# Reading a nanobody interface on an Arthrobacter acetyltransferase

A surface that mixes charged, polar and nonpolar groups poses a chemical problem: a binder must cover the greasy parts while replacing the water it strips from the rest. The site considered here, on an acetyltransferase from an unclassified Arthrobacter, is such a surface, built from helices, loops and an N-terminal strand.

Target sequence: MTTISESIPPTAEALTLYAAVGWTAYTRDPARLERSLAGSHLVLTARDDAGTLLGLARTVSDGESICYLQDILVAPAARRSGIGRALLQDIRHRYQQCMFLALTTDAEGTPDATGSHPFYASMGFRRHADLGLAAFGLRP

Starting nanobody (VHH): QVQLQESGGGLVQAGGSLRLSCAASGSSISDYDITWYRQAPGKQREWVATMLPDGNEVYASSVEGRFTLSRDNAKNTVYLQMNSLKPEDTAVYYCNLFKDGEDYWGQGTQVTVSS

Computed backbone of the complex, before any changes:
């Protein structure tokens, strides 16, 4: 049984989860992860009955014009339990009045896209191009 | 054509219990994410609980330990057992089925918890 809460987990728990999914940009800079979580508009945690952190989602948003889904991650041992879907459903409904809910994910044709693209499509997301948009990025 | 009908709402004293039902027609509930939402007057709709196709249950922290999902596939019906009700649980409760980007909604059932 899983409980979703609006909460920022202790940084040590967050680091364990981010490390388990291989997100090394966060794990090699714990202070940045701590500040990122604190600066998020919303942080959702999913925990089992024992209190184990199984998943996390976080957003950047003004609550009105845009909600950007920055992170959604599920512990490998808890995948296929639907936790990622439940987190994203909660976010879809919390931000249903925003003009746009957006994310970026793995590029088409990469190994990780095989799982992520069907997941987001099944949740009702469309590619930016299908919405008449293009996504631009810059690494400073 | 999937259609949903909620029932079981009503007026109850704080600390009491209610059992909501959501009867589906037009498709089997077993293939859907089954979700209860609630909306109090003047507030945004709030996610309450989801039952996944594999039977896993996920609850909002505000209702965990008080509310319990169940389903009867033979009756194509999902239930929300609500115990230890509080005035802040007062809302219209909506049943939702979700699959492959499509939502199906019932019309809702009113729950009123008096102090």

Every structure and binding outcome here comes from computation, not experiment. Residues are numbered sequentially along each chain, without an antibody numbering scheme. Substitutions are always in the binder, and each mutant is made from and compared with the reference, the best design so far. The first reference is the starting nanobody, which the model cannot place on the target with confidence.

## The CDR2 and CDR3 loops

Predicted affinity after D54→Y + E57→Y + D100→Y + D103→Q stands below that of the reference. Four carboxylates, two in each loop, give way to three aromatic rings and an amide. Neither design has a reliable pose, so contacts cannot explain the difference, and the starting sequence is kept.

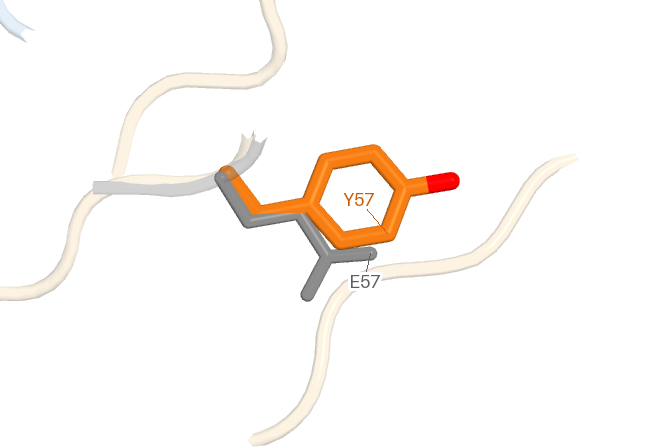
E57→Y, with the old binder laid onto the new pose and no target residue near enough to draw; close-ups show old side chains in gray, new ones in orange and target residues in blue. Here and below, any dashes link polar atoms that lie close in one sampled model; only those that persist from model to model count as bonds in the text.

Where F98→L is made in CDR3, the binder's predicted affinity climbs. A credible pose emerges, with the new leucine resting against the target's M123. A branched aliphatic side chain suits methionine and may fit more easily than a rigid ring, although there is no trustworthy earlier pose for comparison. This mutant becomes the reference.

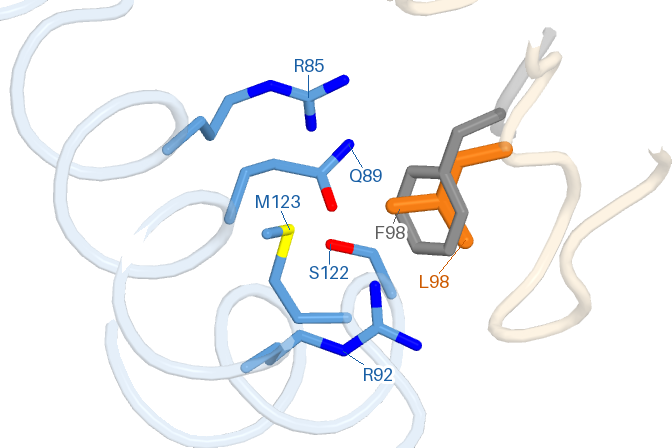
F98→L near the target's R85, Q89, R92, S122 and M123.

Under L52→F in CDR2, modelled binding is worse. The leucine lies against the target's G82, and the ring extends that contact to R85 and A86. The binder's T35 and T50 gain hydrogen bonds to the target's Q89, but the binder's E57 loses its backbone hydrogen bond with the target's T2. Perhaps the ring fits only at the expense of that strand pairing. More contact need not mean a better design, and L52 stays.

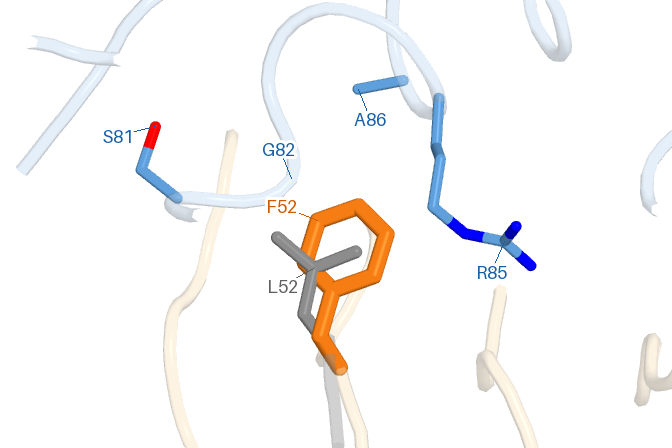
L52→F beside the target's S81, G82, R85 and A86.

## Polar contacts along the target's helices

From what the model says, D33→P + L52→F + N56→S + D103→E likely diminishes binding greatly. In the reference, the binder's D33 and D103 form salt bridges with the target's R85 and R92, respectively, and the binder's N56 hydrogen-bonds to the backbone of the target's S81. Proline removes one charge, glutamate extends the reach of the other, and serine shortens the hydrogen-bonding side chain. The pose becomes uncertain, but the blame cannot be divided among the four substitutions.

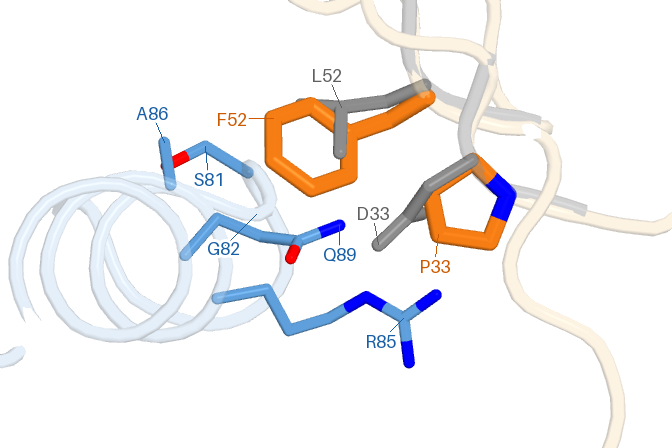
L52→F and D33→P, laid onto the earlier pose, near the target's S81, G82, R85, A86 and Q89.

With D33→Y, the predicted affinity of the binder for the target falls sharply. This CDR1 aspartate pairs with the target's R85, whereas tyrosine is bulky and neutral, and the model no longer settles on a pose. The salt bridge is probably an anchor, though crowding by the ring may also contribute.

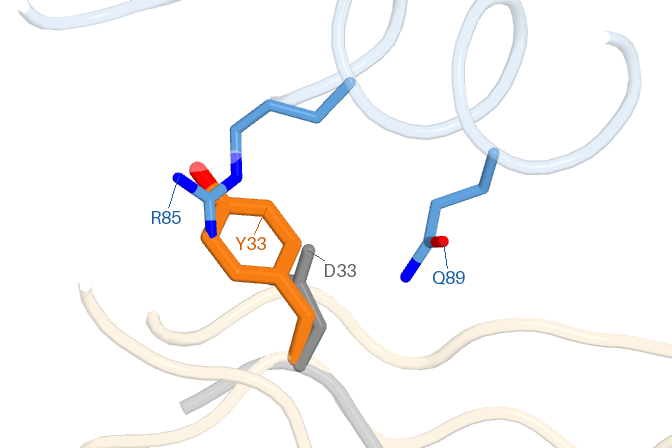
D33→Y, laid onto the earlier pose, beside the target's R85 and Q89.

Computed affinity after T35→N stands far below that of the reference. The CDR1 threonine only grazes the target's Q89, yet the asparagine mutant cannot be placed reliably. So light a contact does not explain the loss. Threonine's β-branched shape may help support the binder's own strand.

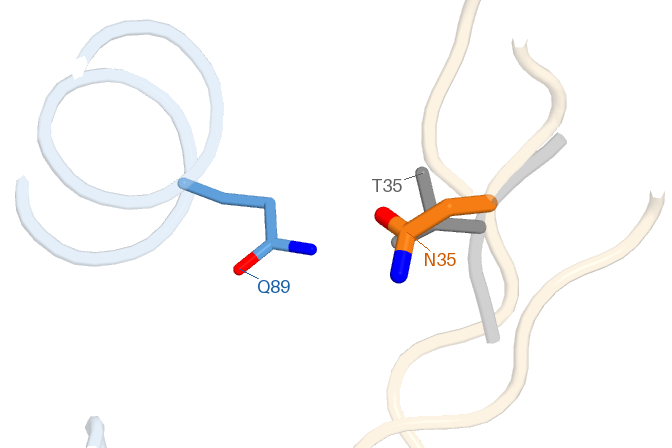
T35→N next to the target's Q89.

Where D54→Y is made, the binder's predicted affinity is essentially preserved. The CDR2 aspartate brushes the target's R80 and S81, and the tyrosine brushes only R80. An acid near an arginine is not necessarily a salt bridge, and this one seems peripheral. With nothing gained, the reference keeps D54.

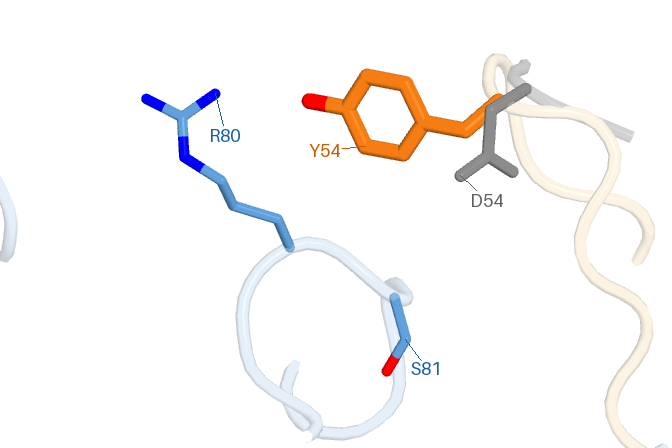
D54→Y near the target's R80 and S81.

Under D103→A, modelled binding is far worse. Alanine has no carboxylate to continue the CDR3 salt bridge with the target's R92, and confidence in the pose disappears. Unlike D54, this aspartate is directly paired with its arginine, which plausibly makes it a second anchor.

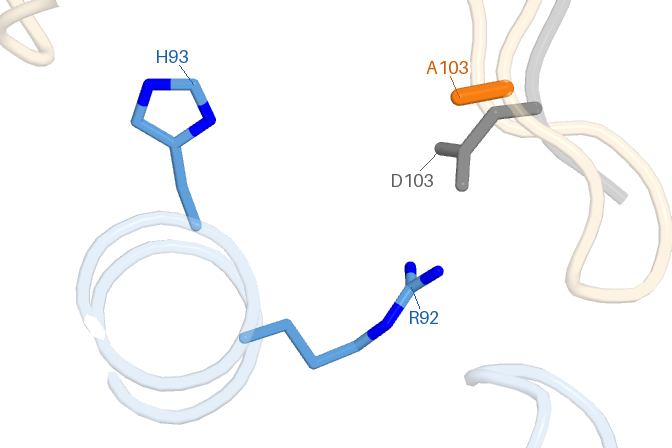
D103→A facing the target's R92 and H93.

From what the model says, D100→N likely diminishes binding severely. The CDR3 aspartate makes only glancing contact with the target's S122, yet its similarly sized amide leaves no dependable pose. The contacts offer no explanation, although an effect on loop shape is possible. The reference still carries F98→L alone.

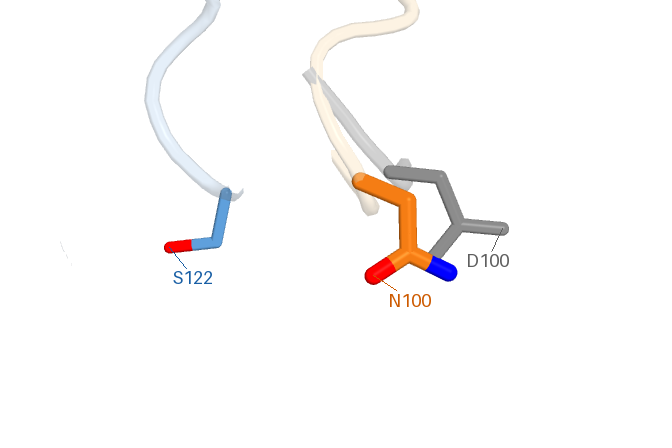
D100→N close to the target's S122.

## The patch between helix and strand, and its surroundings

With L52→F + E57→I + V58→I + D100→S, predicted affinity rises steeply, and this mutant becomes the reference. The binder's V58 already meets the target's T2, I4 and A86; isoleucine, one carbon larger, also reaches G82 and I83. The binder's F52 covers the target's G82 and R85, I57 makes no lasting contact, and S100 skims the target's A121 and S122.

Backbone hydrogen bonds from binder positions 57 and 59 to the target's T2 disappear. In the framework, Y37 gains a hydrogen bond to the target's Q89, Q44 gains one to the backbone of the target's R94, and W47 settles against the target's A86. Fuller nonpolar packing is a plausible cause, but no single substitution can take the credit. Notice that L52→F, unfavorable alone, is accommodated in this company, and that position 100 can do without a charge.

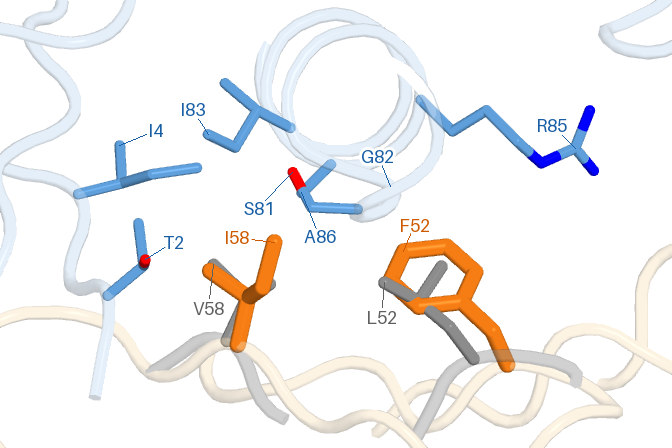
V58→I and L52→F among the target's T2, I4, S81, G82, I83, R85 and A86.

Predicted affinity after I34→M stands far above that of the reference. Neither side chain at this CDR1 position makes steady contact with the target. The changes appear elsewhere: the binder's Y37 gains packing against the target's Q89 and gives up a hydrogen bond to the target's H93, which gains one from the binder's D103. Methionine may repack the nanobody's interior and so adjust its binding face. M34 is carried forward.

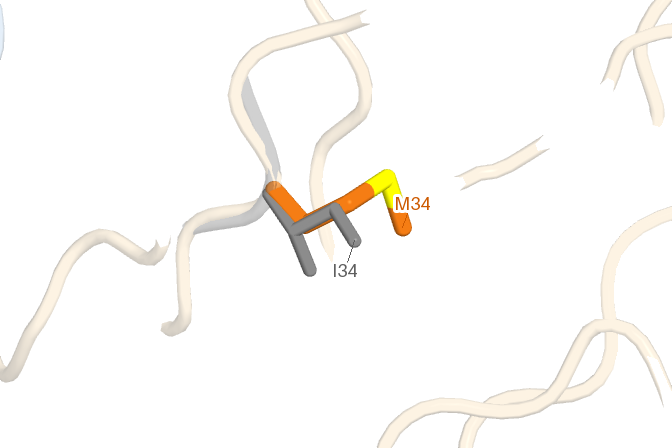
I34→M, with no target residue near enough to draw.

Where F52→H + N56→Y + I58→P + G101→S is made, predicted affinity drops steeply. The binder adopts a different pose. Its positions 52, 56 and 58 leave the region around the target's S81 to A86 and the N-terminal strand: H52 meets the target's M123 and G124, Y56 its G124 and R126, and P58 its A121. Binder position 101 trades a backbone hydrogen bond with the target's S122 for faint contact with A86, Q89 and D90. These new contacts apparently cannot replace the old ones, and the reference is retained.

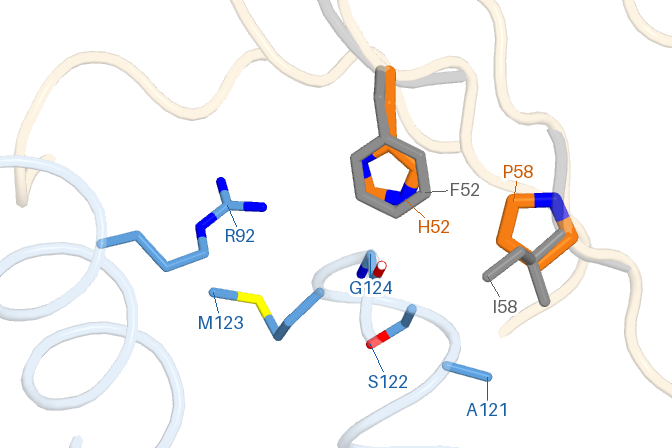
F52→H and I58→P, with the old binder laid onto the new pose, near the target's R92, A121, S122, M123 and G124.

Under T50→Y, computed binding is much worse. The CDR2 threonine only just reaches the target's Q89, and tyrosine leaves the pose unresolved. A likely reading is that there is too little room for a ring against this helix. A lightly touching residue does not always mark a space to fill.

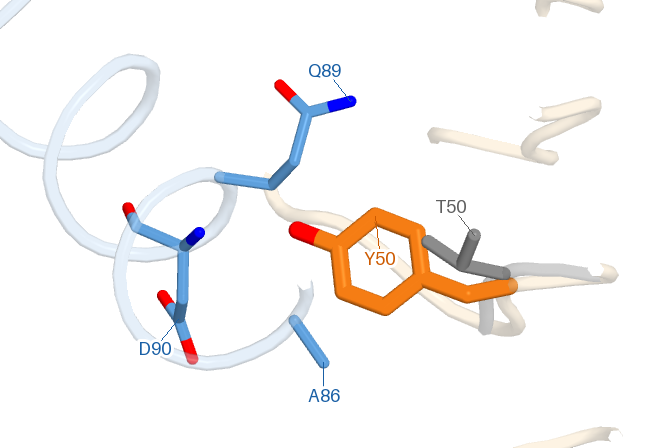
T50→Y facing the target's A86, Q89 and D90.

From what the model says, I58→T likely weakens binding drastically. The isoleucine spans the target's T2, I4, G82, I83 and A86, linking strand and helix, and without it no convincing pose remains. Threonine resembles the earlier valine in shape but carries a hydroxyl, which suggests that this patch needs a nonpolar partner.

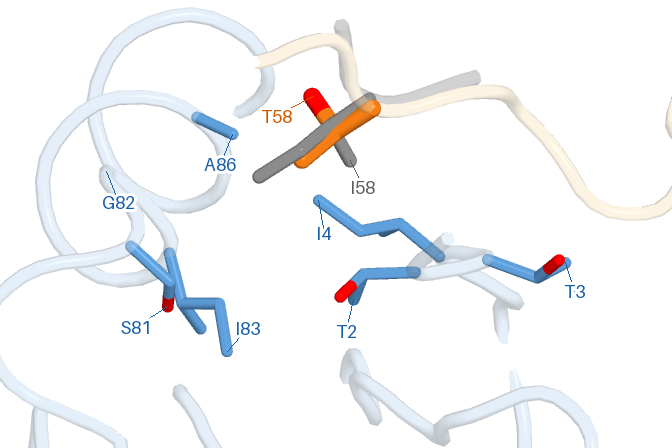
I58→T amid the target's T2, T3, I4, S81, G82, I83 and A86.

With D33→N + I58→L + N96→S + S100→D, predicted affinity falls a long way, and the pose is again uncertain. In the reference, the binder's D33 both pairs with the target's R85 and hydrogen-bonds to its Q89; asparagine cannot supply the charge. Leucine moves the branch point at position 58, while the binder's N96 and S100 have only marginal contacts, with the target's H93 and S122. The result fits a need for D33 without isolating it, and the reference is unchanged.

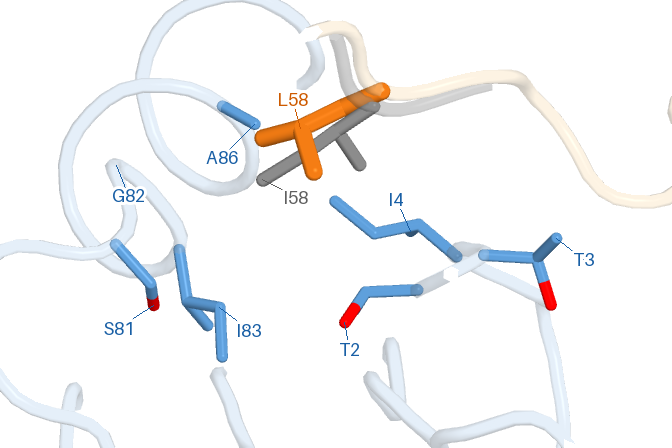
I58→L, laid onto the earlier pose, among the target's T2, T3, I4, S81, G82, I83 and A86.

## The target's N-terminal edge

Modelled affinity after D33→E + F52→Q + Y59→V + L98→D stands far below that of the reference. The pose shifts. The binder's E33 keeps its charge but holds no steady contact, Q52 meets the target's S81 instead of G82, R85 and A86, and D98 abandons the target's M123. The binder's V59 still touches the target's M1 and pairs by backbone with I4, now also with T2.

The binder's Y37 loses its hydrogen bonds and packing with the target's Q89. New contacts from the binder's Q44, E46 and I57 to the target's Q96, H93 and M1, respectively, do not compensate. Making two nonpolar contacts polar while lengthening an anchoring acid probably costs too much, though the shares are unknown.

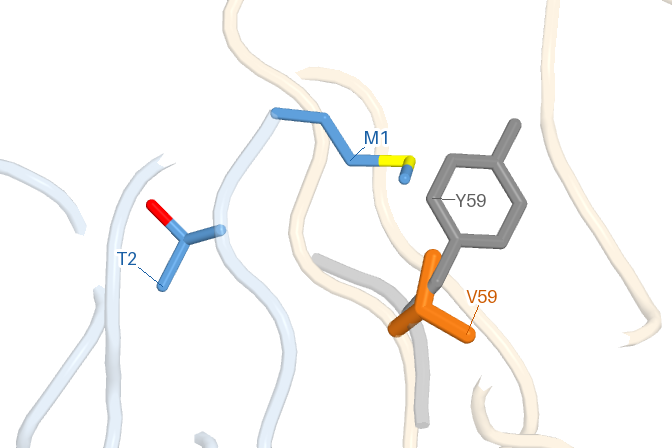
Y59→V beside the target's M1 and T2.

Where Y59→R is made, predicted affinity declines. Like the CDR2 tyrosine, arginine lies against the target's M1 and keeps the backbone hydrogen bond with the target's I4. The losses are farther away: the binder's D33 loses its hydrogen bond to the target's Q89, Y37 its packing there, and Q44 its bond to the backbone of the target's R94. The charged side chain may disturb how the binder sits, and Y59 stays.

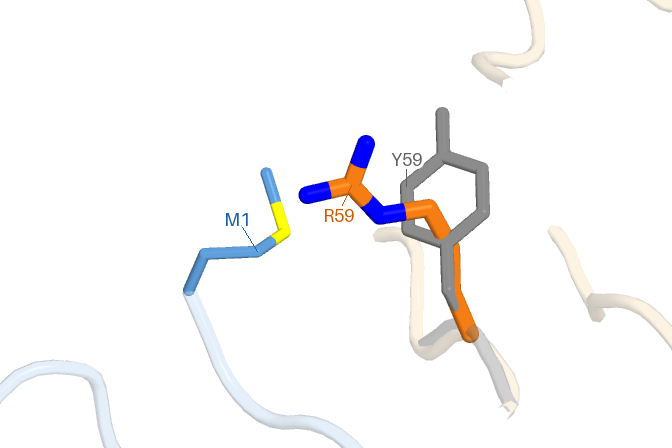
Y59→R next to the target's M1.

Under Y59→L, predicted binding is about the same. Leucine retains the contact with the target's M1 and the backbone bond with I4, and adds one with T2. The binder's E64 loses contact with the target's M1, and the Y37 packing and Q44 bond vanish as they do with arginine, so those two losses alone seem not to explain arginine's penalty. A nonpolar side chain appears sufficient here, but the reference keeps Y59.

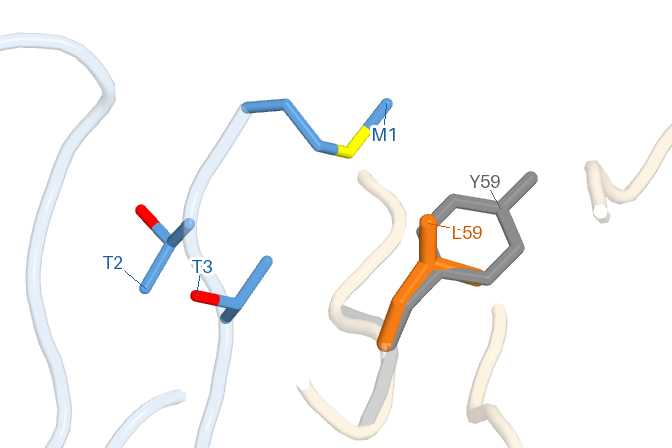
Y59→L beside the target's M1, T2 and T3.

## The assembled interface

The best design carries I34→M + L52→F + E57→I + V58→I + F98→L + D100→S. It has a confidently modelled interface and is predicted to bind far better than the starting nanobody.

Final sequence: QVQLQESGGGLVQAGGSLRLSCAASGSSISDYDMTWYRQAPGKQREWVATMFPDGNIIYASSVEGRFTLSRDNAKNTVYLQMNSLKPEDTAVYYCNLLKSGEDYWGQGTQVTVSS

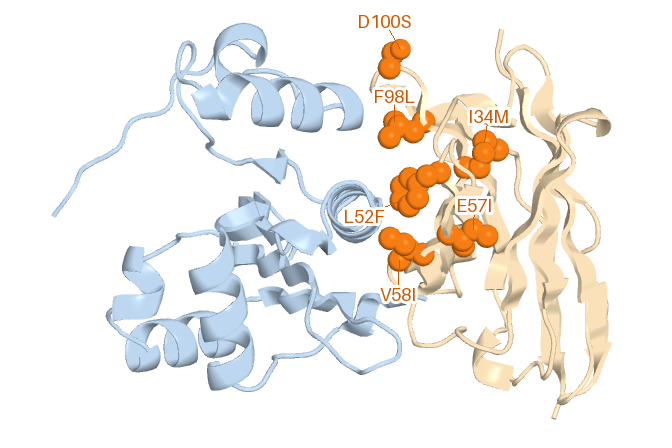
The final complex, with the target in pale blue, the binder in pale orange and side chains that differ from the start as orange spheres.

The predictions favor two aspartates on the binder, D33 facing the target's R85 and Q89, and D103 facing its R92 and H93. They also favor nonpolar side chains at three places: I58 between the target's N-terminal strand and helix, L98 against its M123, and F52 over its G82, R85 and A86. The support for F52 holds only alongside the substitutions that accompany it. Away from direct contact, methionine is favored at binder position 34.

Backbone hydrogen bonds hold the edges of the modelled interface, from the binder's Y59 and S61 to the target's I4 and from the binder's G101 to the target's S122. The binder's N56 bonds to the backbone of the target's S81. Framework residues Y37, W47 and W105 cover the target's helix from A86 to H93, although none is tested by substitution. Binder position 59 accepts tyrosine or leucine, and position 54 appears permissive.

The predictions argue against removing either anchoring charge, putting a polar group at binder position 58, or introducing a ring at 50, arginine at 59, or asparagine at 35 or 100. What they favor overall is a snug nonpolar fit combined with acids that pair directly with the target's arginines.